Designing a Minibinder for a Bacterial SHOCT Domain-Containing Protein

How can a small helical protein grip a surface where oily side chains lie among positive charges and exposed backbone groups? That is the problem posed by this site on a bacterial SHOCT domain-containing protein, where leucines and aromatic rings, several on a loop, sit near lysines and an arginine.

The target sequence is: MSILLLKLRGNPTLNRTIWPPELYIYDDLLTYRKRKWFVVREVTISYNQIAQATLHHSLLFAHLEIVTTGTDDLIVKYMGKKTGVRAKKILDQKLYHAHSKLHQEGEVDHSKMNVYEKGLNRYRELLNRGKITKKEYEKKKRDLLKRVE

The starting binder, 93 residues long, is: MRRLKRRFERLVRRYRRFREENDDEFLISEEMEERAEILIDIMERVAREMEGRPRNRRAVRRIRYDADYLRRHPSAKNFAVAAEILYLALKEQ

The two are predicted to dock like this:
Amino acid sequence: MSILLLKLRGNPTLNRTIWPPELYIYDDLLTYRKRKWFVVREVTISYNQIAQATLHHSLLFAHLEIVTTGTDDLIVKYMGKKTGVRAKKILDQKLYHAHSKLHQEGEVDHSKMNVYEKGLNRYRELLNRGKITKKEYEKKKRDLLKRVE
Amino acid sequence: MRRLKRRFERLVRRYRRFREENDDEFLISEEMEERAEILIDIMERVAREMEGRPRNRRAVRRIRYDADYLRRHPSAKNFAVAAEILYLALKEQ
């Protein structure tokens, strides 16, 4: 049975919704939940499916972005800064352990993982600036992942 | 507009220091009410400077709405939301 370590959600006013996205951080997996009217999108992923977690700071709030190896990346915008820092700390620990297990099992080269992270950060910056589309970003992400495998 | 931005930056710095000492987001006190009044004044002045341009209509409405809400409910949480709204509006200028 999964143990809930932290639940977080975005501020409803700043996200312009009464149903801001929620992230449930368990000891062995994550559950992301987003509601739009009567439709609930719920995504559960394991830590080995996460490439990185990034905490972005705004003025008095924070955004947590989770980049996955598969489908769309996950984001929770405008959470409290203390909650965001705690979430980032938990995720860094879980990702370190998950990536270390993959290295032991598959002889994953840590230098290749650093190259992947650098490339991913670059493409994400281009996406955020509007220089590439989401479709182009997902393609480049897949191509980059193939290079480090 | 530069003076308003500097006044806003000082207010936010003081708020951060105040919150380091008082970790209650629902805090309502004379100090919080005073900070809220300063922020509301800044928000109203920024809205007046912005309203001359048609592209700012939505931002001006949002600023005025959140300033009024903060006036009625001057909690630390509502201050933080109002400050974030003003910050985002100023970045788009």
């Amino acid at each position: 049975m999964s143990i809930l370590l932290l639940k977080l959600r975005g501020n409803p006013t700043l996200n312009r919704t009464i149903w801001p996205p929620e992230l449930y951080i368990y000891d062995d997996l994550l559950t992301y939940r987003k509601r739009k009217w009567f439709v609930v999108r719920e995504v559960t992923i394991s830590y080995n499916q996460i490439a990185q977690a990034t905490l972005h700071h705004s003025l008095l709030f924070a955004h947590l972005e989770i980049v996955t190896t598969g489908t769309d990346d996950l984001i929770v915008k405008y959470m409290g800064k203390k909650t965001g820092v705690r979430a980032k700390k938990i995720l860094d620990q879980k990702l370190y352990h998950a990536h270390s297990k993959l290295h032991q099992e598959g002889e994953v080269d840590h230098s290749k993982m650093n190259v992947y992270e650098k490339g991913l950060n670059r493409y994400r910056e281009l996406l955020n600036r509007g220089k590439i589309t989401k479709k182009e970003y997902e393609k480049k992400k897949r191509d980059l992942l193939k290079r480090v495998e | 507009m530069r003076r308003l931005k500097r006044r806003f930056e000082r207010l936010v710095r003081r708020y951060r220091r105040f919150r380091e000492e008082n970790d209650d987001e629902f805090l309502i006190s004379e100090e919080m009410e005073e900070r809220a009044e300063i922020l509301i004044d800044i928000m109203e002045r920024v809205a007046r400077e912005m309203e001359g341009r048609p592209r700012n209509r939505r931002a001006v409405r949002r600023i005025r709405y959140d300033a009024d809400y903060l006036r009625r409910h001057p909690s630390a949480k509502n201050f933080a939301v109002a400050a974030e709204i003003l910050y985002l509006a100023l970045k788009e200028q």

Every structure and binding effect described here is predicted by computation rather than measured.

At the outset, the binder's first and fourth helices meet the target loop spanning S58 to F61, and the fourth also reaches target T13, L14 and Y78. The third helix and a binder loop add polar contacts. Each design is made from, and compared with, the parent sequence, meaning the best one so far.

Q: Evaluate V81Y: better binder, worse binder, or equivalent?

A: A far worse binder is predicted. In the binder's fourth helix, V81 nestles against target T13, L14 and F61. With tyrosine, no reliable binding arrangement emerges, which suggests that the ring is too large for this space.

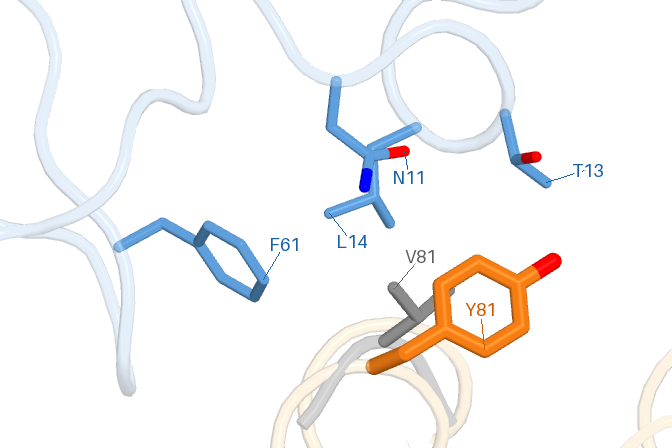
V81Y is shown near target N11, T13, L14 and F61, with the old side chain gray, the new one orange and target residues blue. Only one of the repeated predictions is pictured each time, with dashes for its possible hydrogen bonds; the text follows the consensus of the predictions, so the two can differ.

Q: Estimate whether D23R improves, impairs, or maintains binding.

A: It is predicted to impair binding. D23, in a binder loop, forms a salt bridge with target K82, whereas arginine finds no lasting partner. Binder L88 also loses contact with target Y78. Turning an attraction into a possible repulsion plausibly explains the decline.

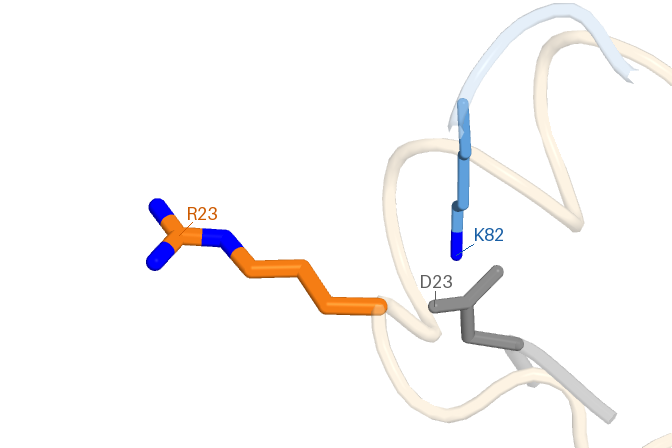
D23R is shown beside target K82, with the old binder laid onto the new pose.

Q: Would Y15F with K77F likely compromise the binder's hold on the target?

A: Yes, a weaker hold is expected. Either ring at position 15, in the first helix, rests against target L60, and either residue at position 77, in the fourth, only grazes target N11. Binder L88 slips away from target Y78, but the contacts at the mutated positions offer little explanation.

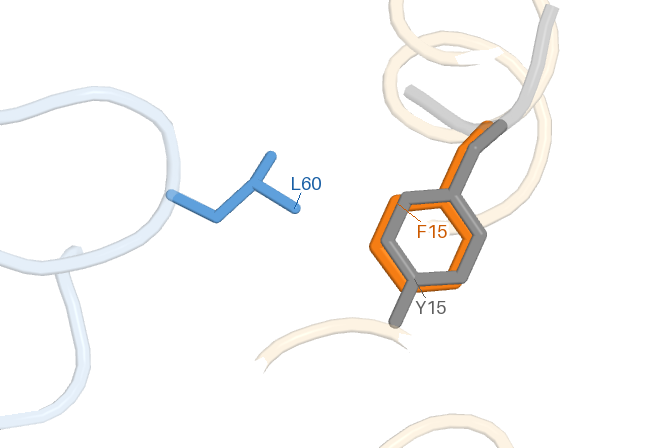
Y15F is shown beside target L60.

Q: Does R16I with L88R leave binding intact?

A: No, it severely impairs predicted binding. In the first helix, binder R16 hydrogen-bonds to the backbone of target L59, close to the like charge of target K81. Isoleucine instead leans on target L60. In the fourth helix, L88R trades nonpolar contact with target Y78 for a hydrogen bond to it. Either exchange could be costly.

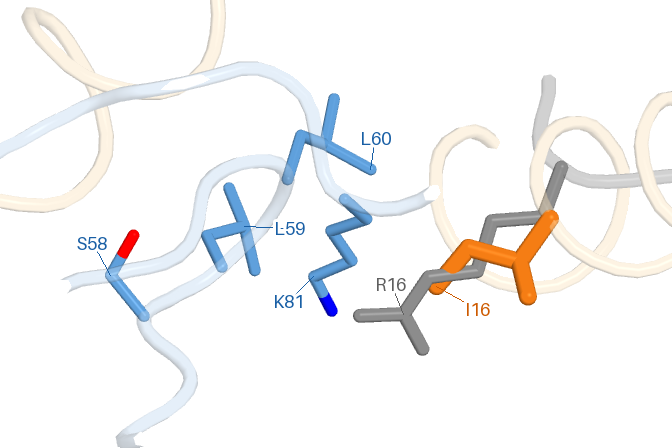
R16I is shown with target S58, L59, L60 and K81.

Q: Describe how the variant with Y15F alone binds compared with the parent sequence.

A: It is predicted to bind far more weakly. Y15 lies against target L60, and removing its hydroxyl leaves the binder without a dependable placement. The contacts do not explain so large an effect. The earlier pairing with K77F fares less badly, also for unclear reasons.

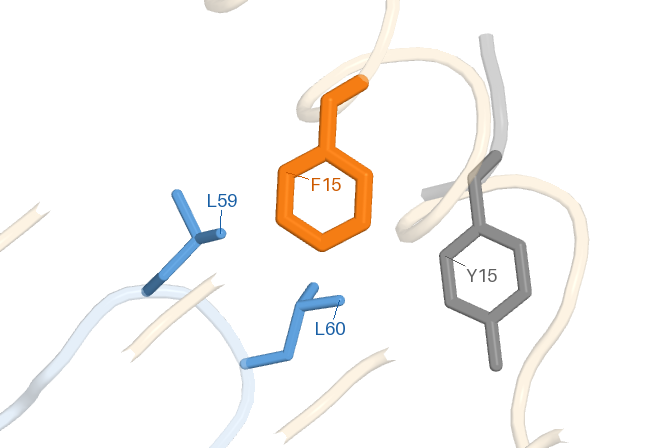
Y15F is shown near target L59 and L60, with the variant laid onto the parent's pose.

Q: Evaluate A80L with Y87V: better binder, worse binder, or equivalent?

A: A much worse binder, by prediction. Along the fourth helix, A80 fits against target L60 and F61, while Y87 covers target L59. The variant's position on the target is uncertain. Leucine may crowd the loop, or valine may fall short of it, but the mutations are not tested separately.

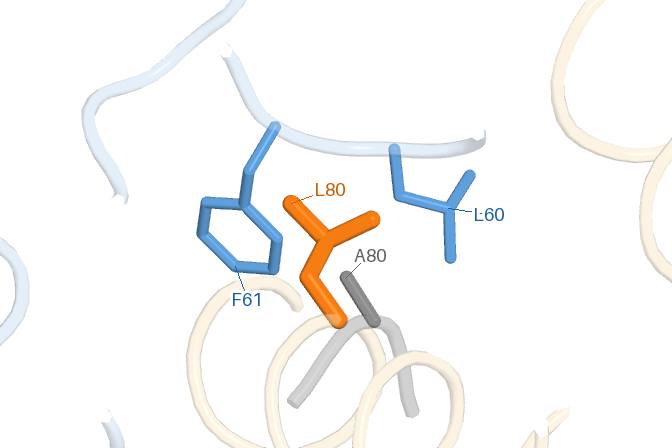
A80L is shown beside target L60 and F61.

Q: Estimate whether the binder mutation R16A improves, impairs, or maintains binding.

A: It is expected to impair binding. Alanine gives up the hydrogen bond to the backbone of target L59 and makes no stable contact in return. Binder V81 also parts from target F61, and binder L88 from target Y78. Removing a positive charge near target K81 apparently cannot make up for these losses.

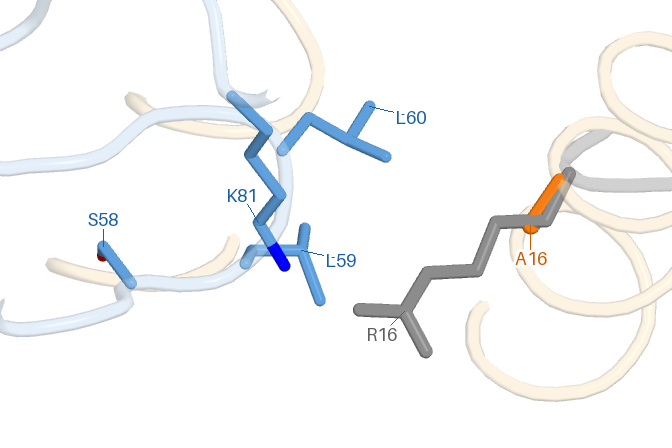
R16A is shown with target S58, L59, L60 and K81.

Q: Would A80V with V81F likely compromise the binder's hold?

A: Yes, the predicted hold weakens greatly. These small fourth-helix neighbors together contact target T13, L14, L60 and F61, and enlarging both yields no convincing complex. Alongside V81Y and the design containing A80L, this suggests that the helix has little spare room here.

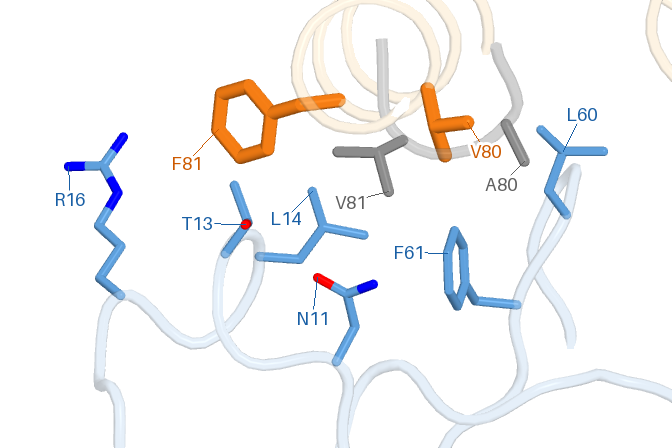
V81F and A80V are shown among target N11, T13, L14, R16, L60 and F61.

Q: Does K5R leave binding intact?

A: Yes, and it improves predicted binding. Neither lysine nor arginine at this first-helix position touches the target consistently, and both are positive, so the contacts do not account for the gain. K5R is carried forward in the parent sequence.

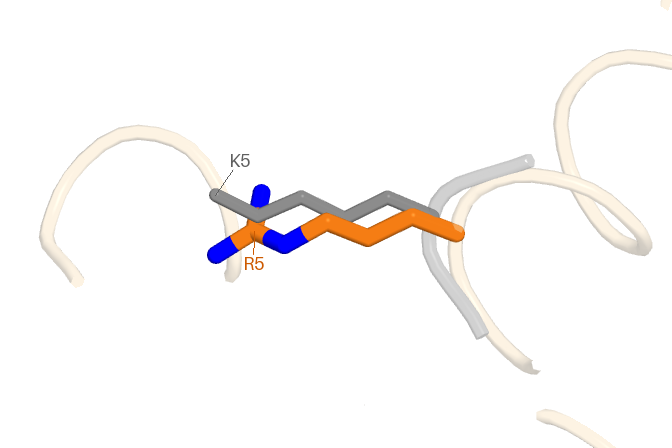
K5R is shown with no target residue close enough to be drawn.

Q: Describe how the variant with F8S and R62V binds compared with the parent sequence.

A: Its computed binding is much weaker. In the parent, F8 of the first helix presses on target L59, and R62 of the third hydrogen-bonds to the backbone of target T13, near target R16. The variant cannot be placed reliably. Serine lacks the oily ring and valine's side chain cannot donate a hydrogen bond, so either may contribute.

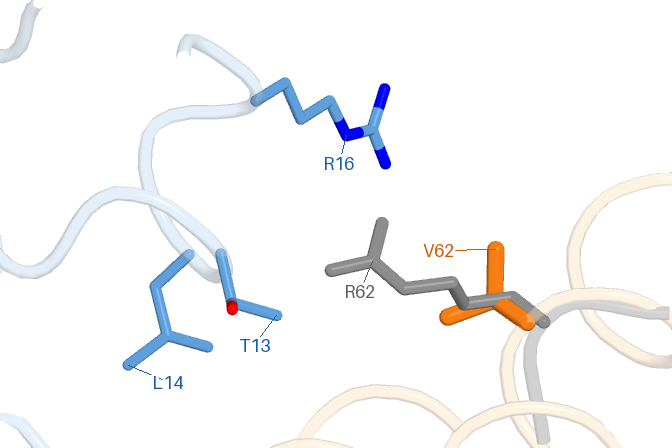
R62V is shown near target T13, L14 and R16, with the variant laid onto the parent's pose.

Q: Evaluate the binder mutations R16L and D23E together: better, worse, or equivalent?

A: Predicted binding is far worse. Leucine contacts target L60 in place of arginine's hydrogen bond to the target L59 backbone. Glutamate keeps the negative charge at position 23, yet the salt bridge with target K82 fades to a glancing contact. Geometry may matter as well as charge, although neither mutation can be singled out.

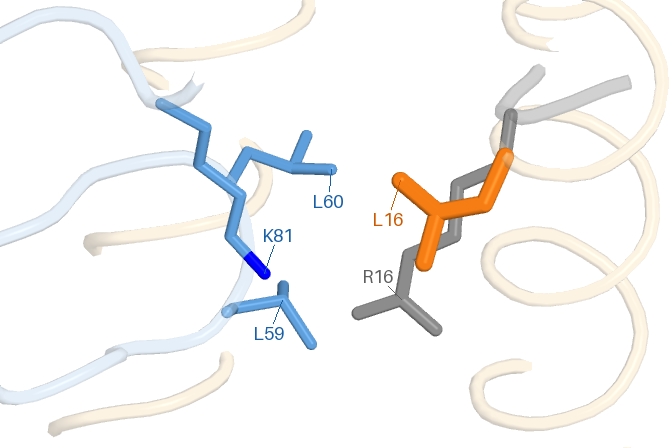
R16L is shown with target L59, L60 and K81.

Q: Estimate whether F8D with R62H improves, impairs, or maintains binding.

A: The pair is predicted to impair binding greatly, and no clear bound arrangement remains. Aspartate puts a charge where F8 meets the nonpolar target L59, while histidine may be too short to reach the target T13 backbone as R62 does. Because these positions again change together, their separate importance is unknown.

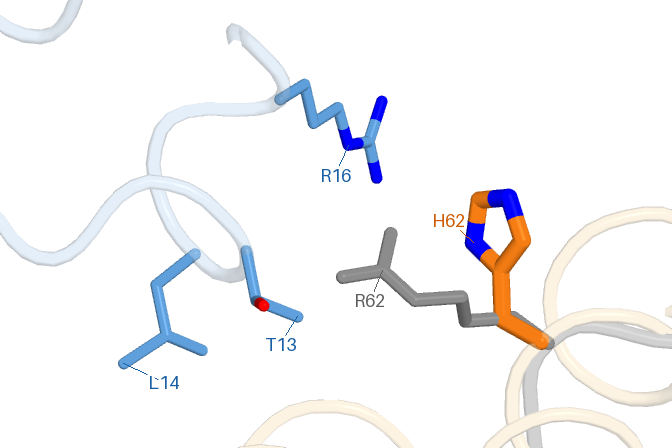
R62H is shown near target T13, L14 and R16, with the variant laid onto the parent's pose.

Q: Would R58E with D68R likely compromise the binder's hold?

A: Unlikely; the hold is predicted to tighten. Both positions lie in the third helix, and neither engages the target steadily in the parent. E58 now brushes target R16, while R68 stays out of contact. An acid near the target's arginine may improve the charge balance, though that contact is faint and D68R could also contribute. Both mutations join K5R in the parent sequence.

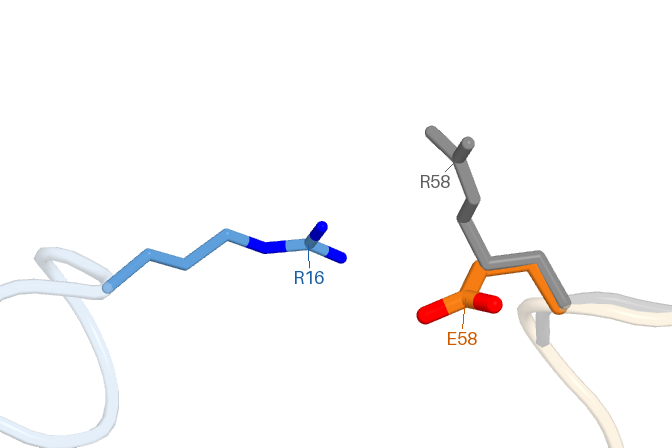
R58E is shown beside target R16.

Q: Does combining the binder mutations Y15F and R16L leave binding intact?

A: No, it impairs modelled binding. F15 keeps tyrosine's contact with target L60, and L16 joins it there, giving up the hydrogen bond to the target L59 backbone. A greasier first helix around this target leucine apparently does not compensate for the polar groups removed.

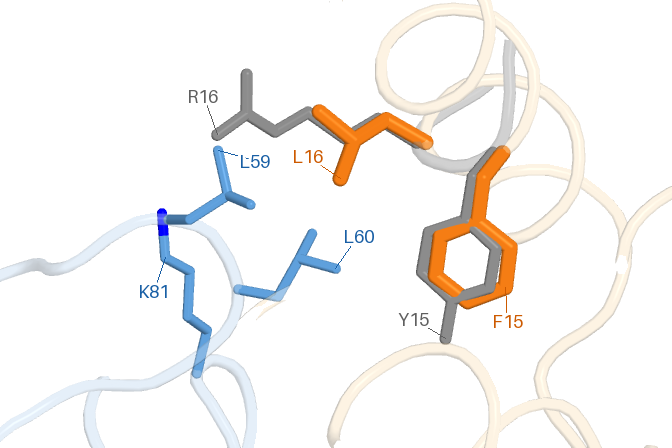
R16L and Y15F are shown with target L59, L60 and K81.

Q: Describe how the variant with D66T and L88Q binds compared with the parent sequence.

A: It is expected to bind about as well. In the third helix, D66T removes a marginal contact with target T13. In the fourth, L88Q exchanges contact with target Y78 for a hydrogen bond to target S58, which may offset the loss. Neither mutation is kept.

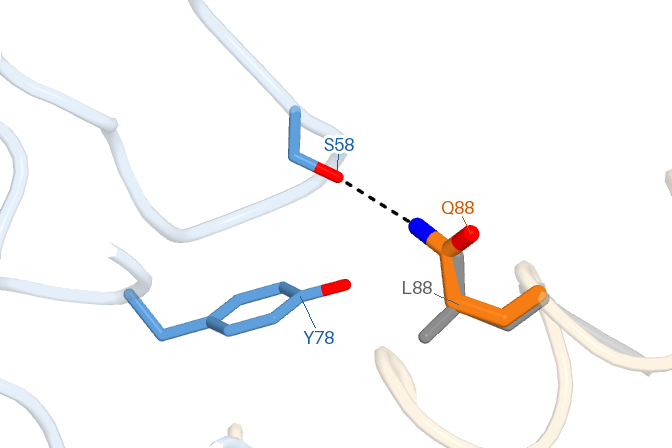
L88Q is shown with target S58 and Y78.

Q: Evaluate the binder mutations R16E and D66Q together: better, worse, or equivalent?

A: A better binder is predicted. E16 forgoes the hydrogen bond to the target L59 backbone and settles against target L60, while Q66 skims target T13 much as aspartate does. Isoleucine and leucine at position 16 also reach L60 in designs that fare worse, so glutamate's negative charge near target K81 is a plausible advantage. However, no salt bridge is seen there, and D66Q may share the credit. Both mutations enter the parent sequence.

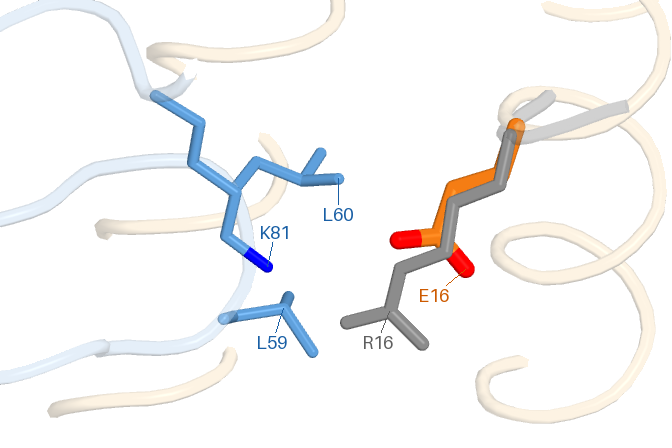
R16E is shown with target L59, L60 and K81.

Q: Estimate whether E16R with L88W improves, impairs, or maintains binding.

A: The pair is expected to impair binding. Arginine regains its hydrogen bond to the target L59 backbone but again brings positive charge near target K81. Tryptophan makes only light contact with target S58 and Y78, whereas leucine sits against Y78. Binder D23 gains contact with target K82, but renewed repulsion, a poorer fit or both seem to outweigh it.

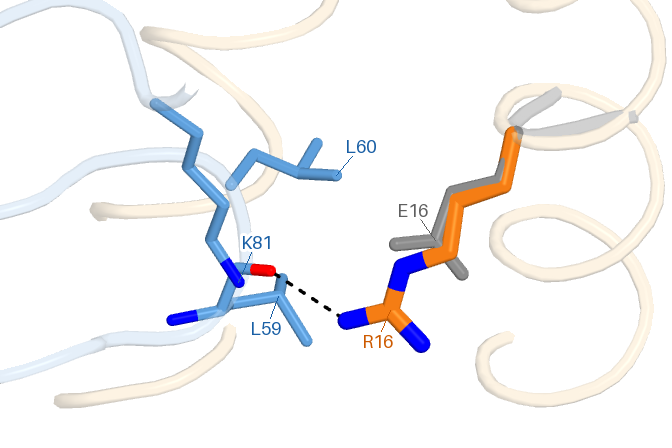
E16R is shown with target L59, L60 and K81.

Q: Would A80H with E84Y likely compromise the binder's hold?

A: Yes, the predicted hold is far weaker, with no trustworthy placement on the target. In the parent's fourth helix, E84 hydrogen-bonds to target S58 and the backbone of target L59 and L60, while lying against target L14, L59, F61 and Y78. Tyrosine probably cannot reproduce that network, and histidine may crowd target L60 and F61 where alanine fits. Either could explain the loss.

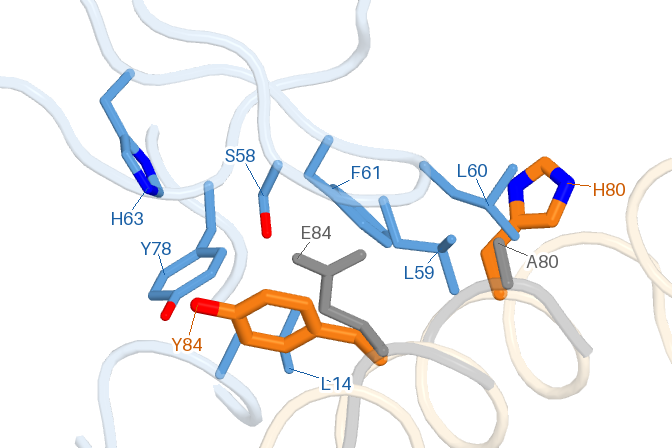
E84Y and A80H are shown among target L14, S58, L59, L60, F61, H63 and Y78, with the variant laid onto the parent's pose.

The best design overall carries K5R, R16E, R58E, D66Q and D68R. It is predicted to bind far better than the starting binder, and its interface is modelled with confidence.

Its sequence is: MRRLRRRFERLVRRYERFREENDDEFLISEEMEERAEILIDIMERVAREMEGRPRNREAVRRIRYQARYLRRHPSAKNFAVAAEILYLALKEQ

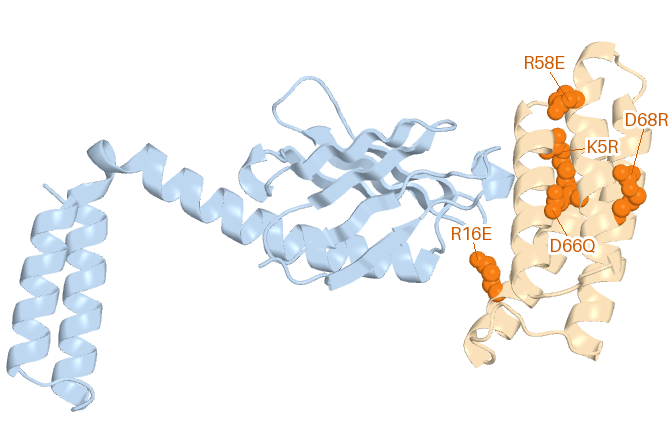
The whole final complex is shown with the target pale blue, the binder pale orange and the side chains that differ from the start as orange spheres.

The predictions favor a binder that keeps its fourth helix close to the target. That means small nonpolar side chains at A80 and V81, and a glutamate at position 84 to accept hydrogen bonds from the target loop. Around them, binder F8, V12, Y15 and Y87 supply aromatic or aliphatic surfaces for target L59 and L60, while binder I85 and L88 meet target L14 and Y78, respectively. V12 and I85 are never varied, and position 88 tolerates glutamine alongside D66T.

Near the target's positive charges, the predictions favor aspartate at binder position 23 for target K82 and, on the evidence of paired mutations, glutamates at positions 16 and 58 near target K81 and R16. Binder R62 remains despite its charge, hydrogen-bonding to the target T13 backbone. The changes to avoid are added bulk at binder positions 80 and 81, phenylalanine at 15, nonpolar replacements at 16 and arginine at 23, and probably any that sacrifice the contacts of F8, R62 or E84.